A tyrosine sits on a strand of the large ribosomal subunit protein uL24 from the PVC group, with a proline and a pair of lysines close by in the chain. This protein is the target, and the binder is a nanobody.

Target sequence: MQRARIRKDDVVCVISGTDKGKTGKVLQVMPTRGRAIVEGIRLLTKAQRKTQDNPQGGFAKKEASLSMSKLLLYCPEDKKGVRIRCVKEGQKQIRKCRRCGHAFDN

Starting nanobody: QVQLQESGGGLVQAGGSLRLSCAASGTLGSLSLMGWYRQAPGKERELVASILNRRNIVYADSVKGRFTISRDNAKNTVYLQMNSLKPEDTAVYYCAVENLVGRRVSGGPDYWGQGTQVTVSS

All structures and binding effects here come from computation rather than experiment. Residues are numbered sequentially along each chain, not by an antibody scheme. Each candidate makes changes to the template, meaning the best nanobody so far, and is compared with it. The starting template cannot be placed reliably on the target, so its residues have no known contacts.

The first candidate changes Asn56 to Met and Val58 to Asn in CDR2. The pair is predicted to be neutral, and the template stays. Met56 rests on the target's Pro76 and Asn58 on its Glu77, but these contacts bring no evident advantage.

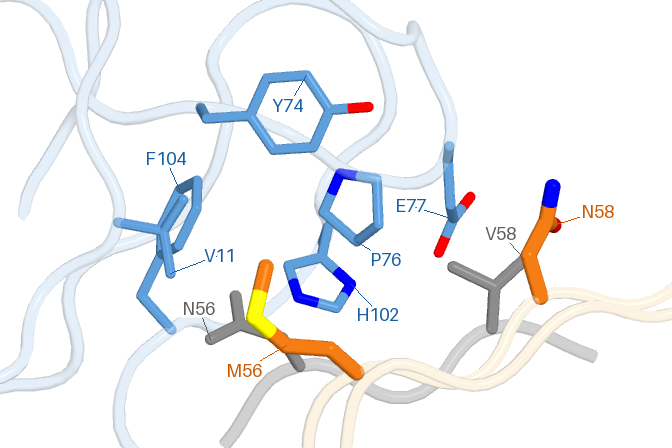
Asn56 to Met and Val58 to Asn near the target's Pro76 and Glu77, with old side chains gray, new ones orange and target residues blue. Each close-up shows one of several predicted models, with close polar atoms joined by dashes; some don't hold up in repeat predictions, and the text doesn't count them.

In CDR3, Leu100 to Phe and Gly102 to Tyr bring in aromatic rings. Predicted affinity falls, and both are dropped. The binding position remains uncertain, so contacts cannot show whether the added bulk is responsible.

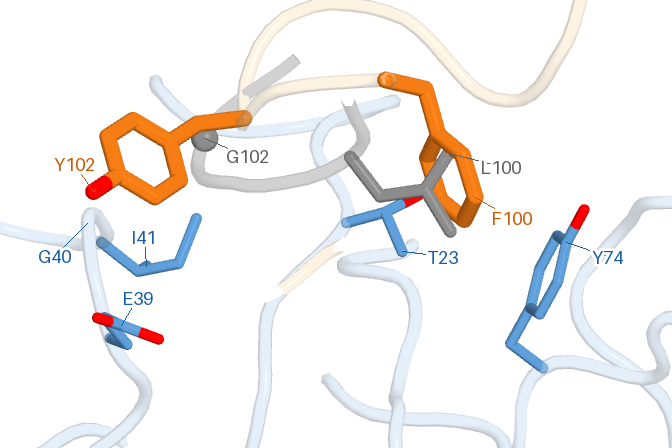
Leu100 to Phe and Gly102 to Tyr, with the target's Thr23, Glu39 and Tyr74.

Further along CDR3, Val105 to Asp replaces a small hydrophobic side chain with an acid. This is predicted to be tolerated, without displacing the template. Asp105 finds no lasting partner on the target, which may be why its charge adds nothing.

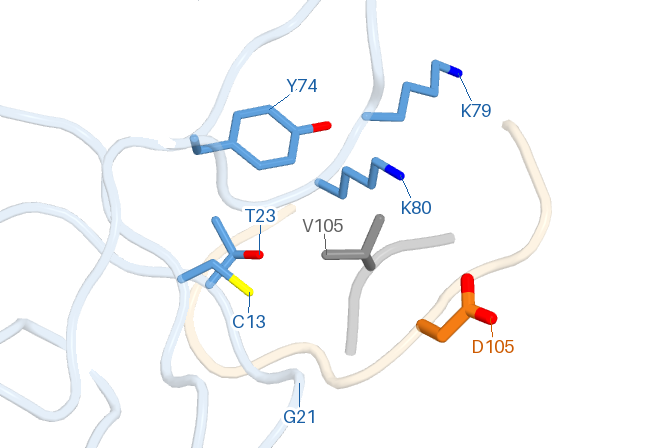
Val105 to Asp, with the target's Cys13, Tyr74 and Lys79.

The next candidate combines Ser30 to Ile in CDR1 with Glu98 to Ile in CDR3. It is predicted to bind worse and is set aside. Both changes remove hydrogen-bonding groups, but with no dependable model of the complex, the cause stays open.

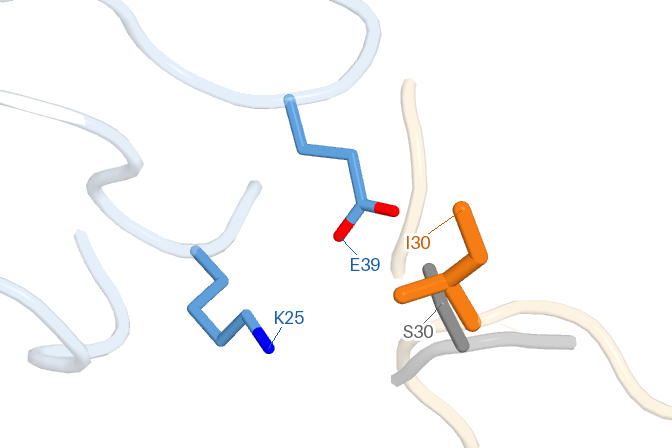
Ser30 to Ile, with the target's Lys25 and Glu39.

Arg103 to Tyr and Arg104 to Gly strip positive charge from CDR3. Together they are predicted to be deleterious, so the template keeps its arginines. The nanobody again has no settled position, and neither change can be singled out.

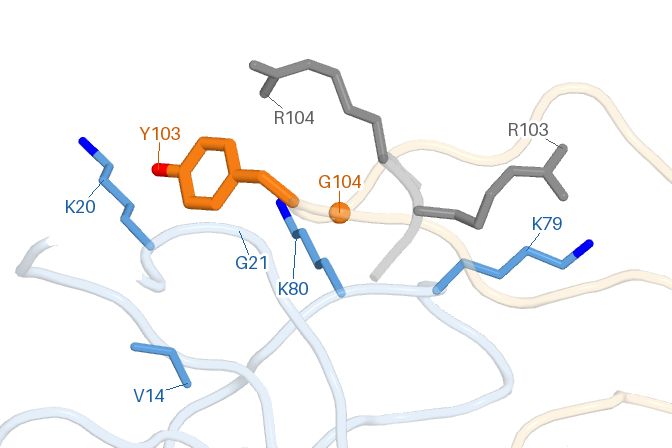
Arg103 to Tyr and Arg104 to Gly near the target's Lys20, Gly21 and Lys79, with the old binder laid onto the new pose.

Arg54 to Val in CDR2 comes with Val101 to His in CDR3. Predicted affinity is about level, and neither is kept. The placement is still too uncertain to assign contacts.

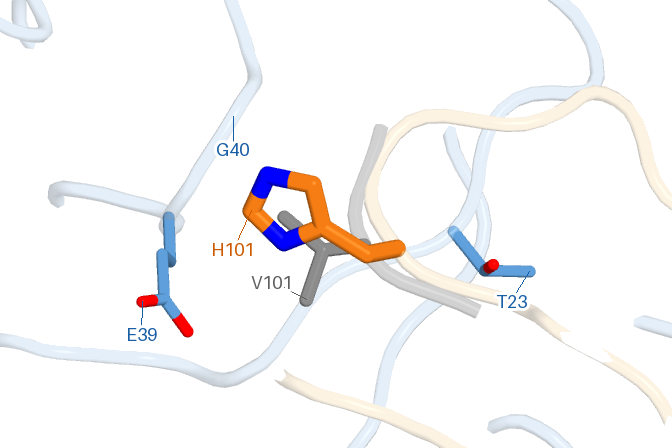
Val101 to His, with the target's Thr23, Glu39 and Gly40.

Val101 to Leu, on its own, lengthens that CDR3 side chain by one carbon. Predicted affinity rises sharply, and this candidate becomes the template. The nanobody now takes up a well-defined position, with Leu101 against the target's Glu39. Glutamate has a hydrocarbon stem beneath its charged tip, and leucine plausibly reaches it better than valine does. Histidine gave no such gain, although it was tested only alongside another change.

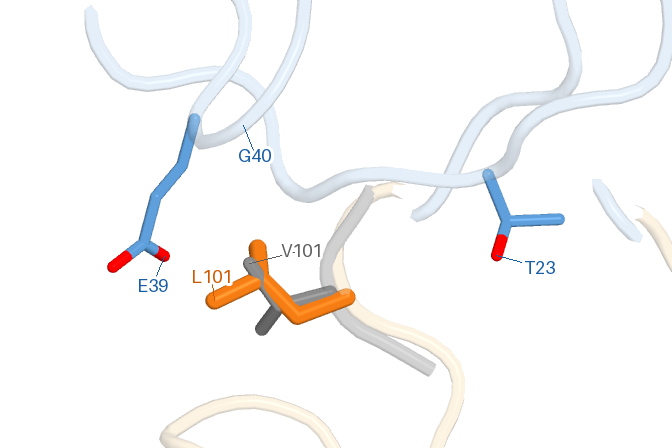
Val101 to Leu, with the target's Thr23, Glu39 and Gly40.

Leu31 to Ala shortens a CDR1 side chain that lies on the target's Val11 and Gly24. It is paired with Gly102 to Gln, where the nanobody's backbone hydrogen-bonds to the backbone of the target's Thr23. The candidate is predicted to bind far worse and is discarded. Its position on the target is no longer defined. Alanine may leave a gap, or a side chain at 102 may crowd the backbone pairing, which would also fit the earlier result with tyrosine.

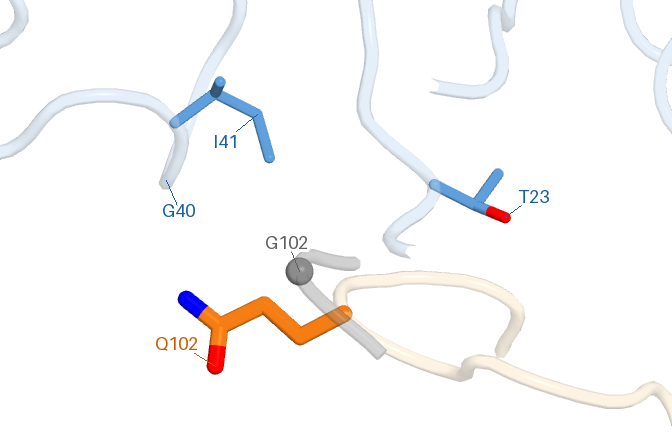
Gly102 to Gln, with the target's Thr23, Gly40 and Ile41.

Val58 to Gly removes a CDR2 side chain that sits against the target's Pro76 and Glu77. The change is predicted to be severely damaging, so valine stays. The modelled complex loses its definition. Glycine offers no side chain for packing and loosens the backbone, and either effect could matter. Asparagine, tolerated in an earlier pair, still reached the target's Glu77.

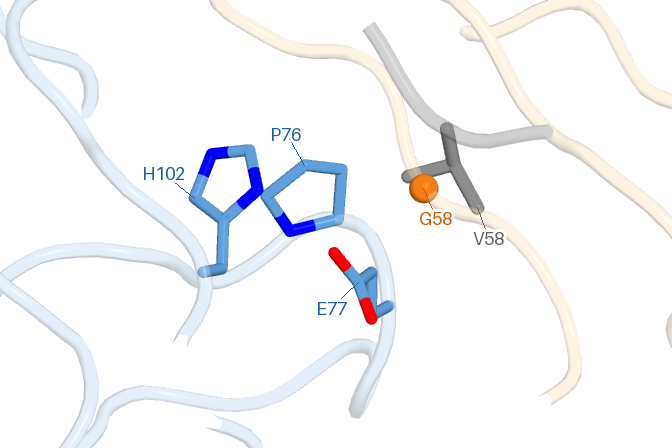
Val58 to Gly, with the target's Pro76, Glu77 and His102.

Leu100 to Arg and Arg103 to Asn alter CDR3 residues that both hydrogen-bond through backbone to the target's Thr23, while Leu100 also leans on the target's Tyr74. Predicted affinity falls steeply, and the template stands. No reliable placement survives. A charged arginine may suit the tyrosine contact poorly, but the change at 103 could also contribute.

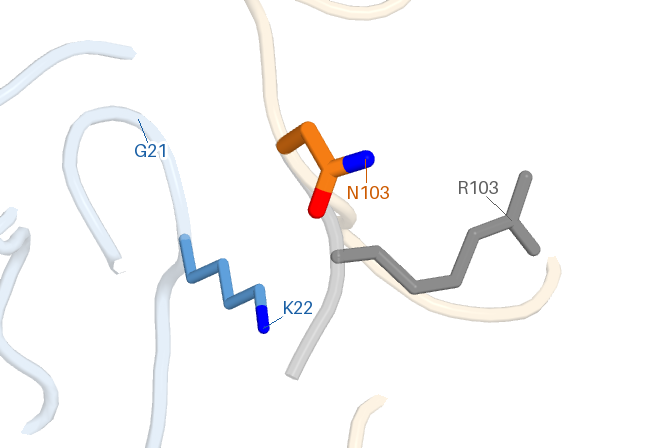
Arg103 to Asn, with the target's Gly21 and Lys22.

Ile57 to Gln changes a CDR2 residue that only grazes the target's His102. Alongside it, Val105 to Pro replaces a residue that touches the target's Tyr74 and pairs backbone to backbone with its Gly21. The combination is predicted to be beneficial and becomes the template. Gln57 remains peripheral, while Pro105, which has no amide hydrogen to donate, gives up the Gly21 bond and packs against the target's Thr23 and Tyr74. The nanobody's Arg55 gains a backbone pairing with the target's Asn106, and its Arg104 loses a hydrogen bond to the target's Thr18. A slight reseating may explain the gain, but neither change is isolated.

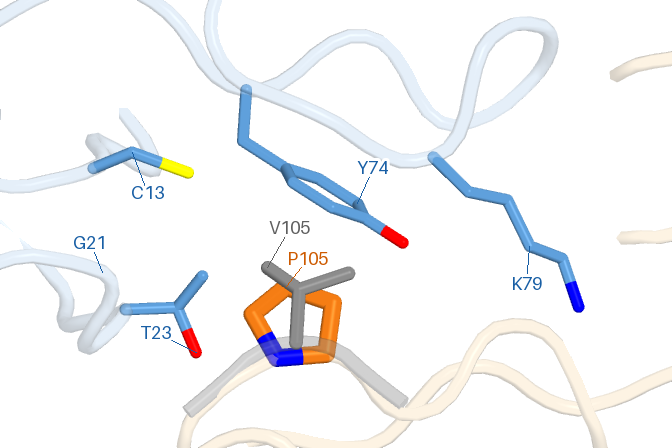
Val105 to Pro, with the target's Gly21, Thr23 and Tyr74.

Pro105 to Arg swaps the ring lying on the target's Thr23 and Tyr74 for a long, charged chain. This is predicted to be neutral, and proline remains. Arg105 makes no persistent contact. The nanobody's Arg104 regains its bond to the target's Thr18, while Leu100 and Arg103 each lose one to the target's Thr23. Position 105 thus looks permissive, which cautions against crediting proline alone for the previous gain.

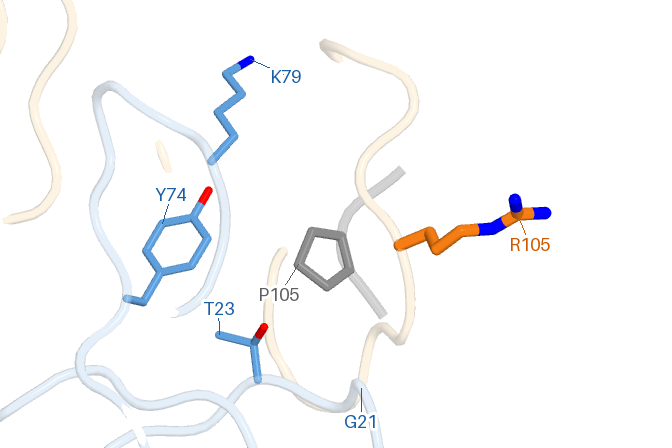
Pro105 to Arg, with the target's Thr23, Tyr74 and Lys79.

Asn56 to Asp adds charge to a CDR2 residue that hydrogen-bonds to the target's His102 and rests on its Phe104. With it comes Arg103 to His, at the backbone link to the target's Thr23. The candidate is predicted to bind worse and is not kept. Both new residues preserve the old contacts, so these do not explain the decline. The shift toward negative charge is one possible cause.

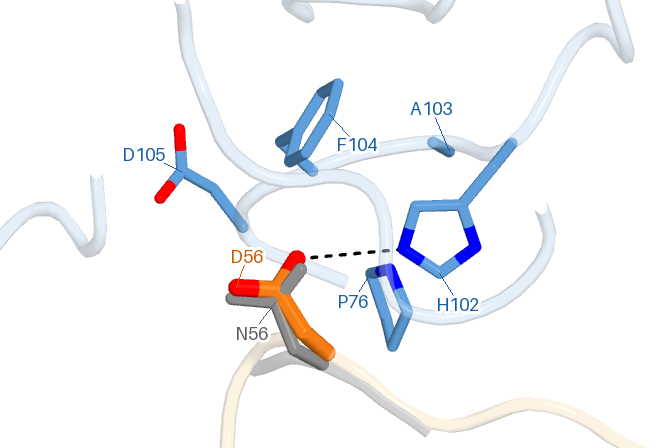
Asn56 to Asp, with the target's His102, Phe104 and Asp105.

Leu33 to Ile rebranches a CDR1 side chain that brushes the target's Tyr74, Pro76 and Lys79. Its companion, Arg104 to Asn, replaces a residue that hydrogen-bonds to the target's Lys20 backbone and lies on Gly21 and Lys22, close to the latter's like charge. The pair is predicted to be strongly deleterious and is rejected. Ile33 presses on the target's Tyr74, and Asn104 keeps only the Gly21 contact. Branching nearer the backbone may fit poorly at 33, or asparagine may suit the loop badly, but the effects cannot be separated.

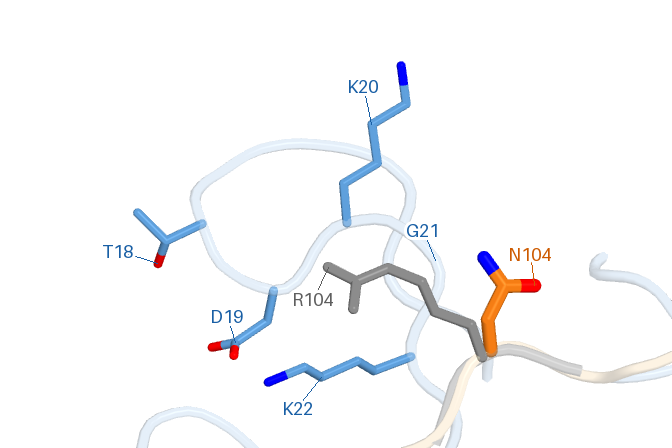
Arg104 to Asn, with the target's Lys20, Gly21 and Lys22.

Another candidate changes that same Arg104 to Pro, together with Asn99 to Glu at a CDR3 position with no stable target contact. Predicted affinity rises, and both changes enter the template. Glu99 also has no steady partner, and Pro104 only skims the target's Gly21, Lys22 and Thr23. The nanobody's Leu100 trades its hydrogen bond to the target's Thr23 for packing, and Pro105 shifts from Thr23 to the target's Cys13. Arginine's contacts are evidently dispensable here. Relieving repulsion cannot be the whole story, since candidates with glycine or asparagine at 104 lost the same charge and fared worse. Proline may stiffen the loop, or Glu99 may complement the lysine-rich surface from a distance.

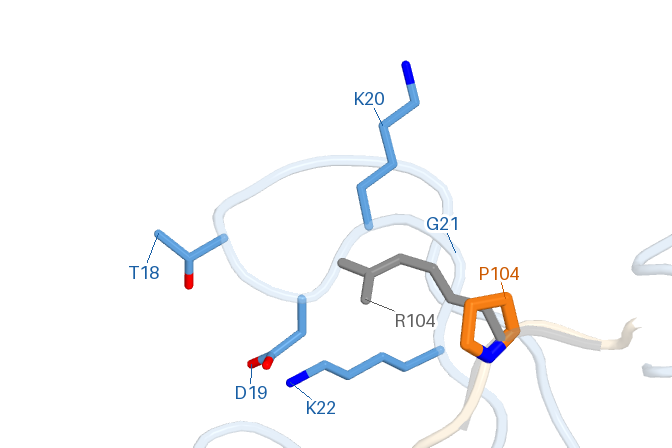
Arg104 to Pro, with the target's Lys20, Gly21 and Lys22.

In CDR2, Ser50 to Asp changes a residue in faint contact with the target's Pro76, and Leu52 to Phe enlarges one nestled against its Val11, Tyr74 and Pro76. The pair is predicted to be highly damaging, and the template is retained. Asp50 forms a salt bridge with the target's Lys79, but the nanobody's Tyr37 loses its hydrogen bond to that lysine, and Phe52 no longer touches Pro76. The nanobody's Arg55 and Asn56 lose their bonds to the target's Asn106 and His102, and Arg55 ends up near the like charges of the target's Arg7 and Arg95. CDR2 appears to be displaced, at a cost the salt bridge does not repay.

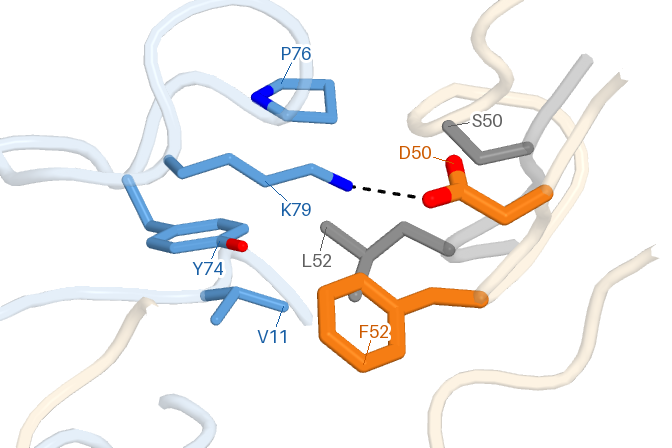
Ser50 to Asp and Leu52 to Phe, with the target's Val11, Tyr74, Pro76 and Lys79.

The best design overall carries Ile57 to Gln, Asn99 to Glu, Val101 to Leu, Arg104 to Pro and Val105 to Pro. It is predicted to bind far better than the start, with a confidently modelled interface.

Final nanobody: QVQLQESGGGLVQAGGSLRLSCAASGTLGSLSLMGWYRQAPGKERELVASILNRRNQVYADSVKGRFTISRDNAKNTVYLQMNSLKPEDTAVYYCAVEELLGRPPSGGPDYWGQGTQVTVSS

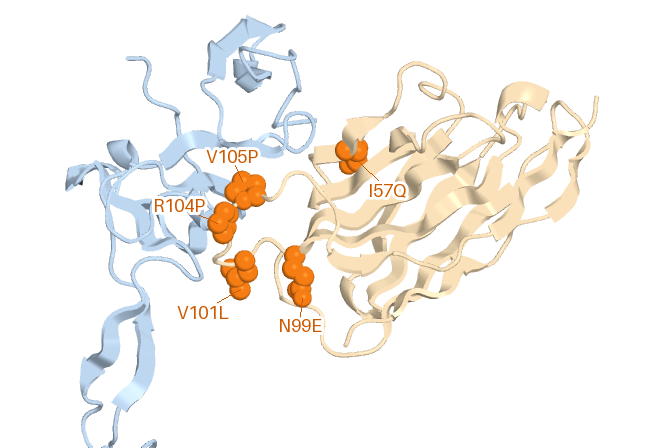
The final complex, with the target pale blue, the nanobody pale orange and the side chains that differ from the start as orange spheres.

The predictions favor a binder that covers the target's Val11, Tyr74 and Pro76 with medium-sized aliphatic side chains, supplied by Leu31, Leu52, Val58 and Leu100. The clearest single-change evidence supports leucine at 101, against the target's Glu39, and keeping a side chain at 58. Gly102 and Arg103 pair their backbones with the target's Thr23, followed by proline at 104 and a more forgiving position 105.

Around this core, the favored design offers polar partners: Glu98 and the framework's Tyr37 for the target's Lys79, Ser30 for its Glu39, Asn56 for its His102, and the Arg55 backbone for its Asn106. The predictions argue against glycine at 58 and, less firmly because these changes came in pairs, against shrinking Leu31, rebranching Leu33, adding bulk at 52, 100 or 102, replacing Arg103, or gaining a salt bridge at the expense of established contacts.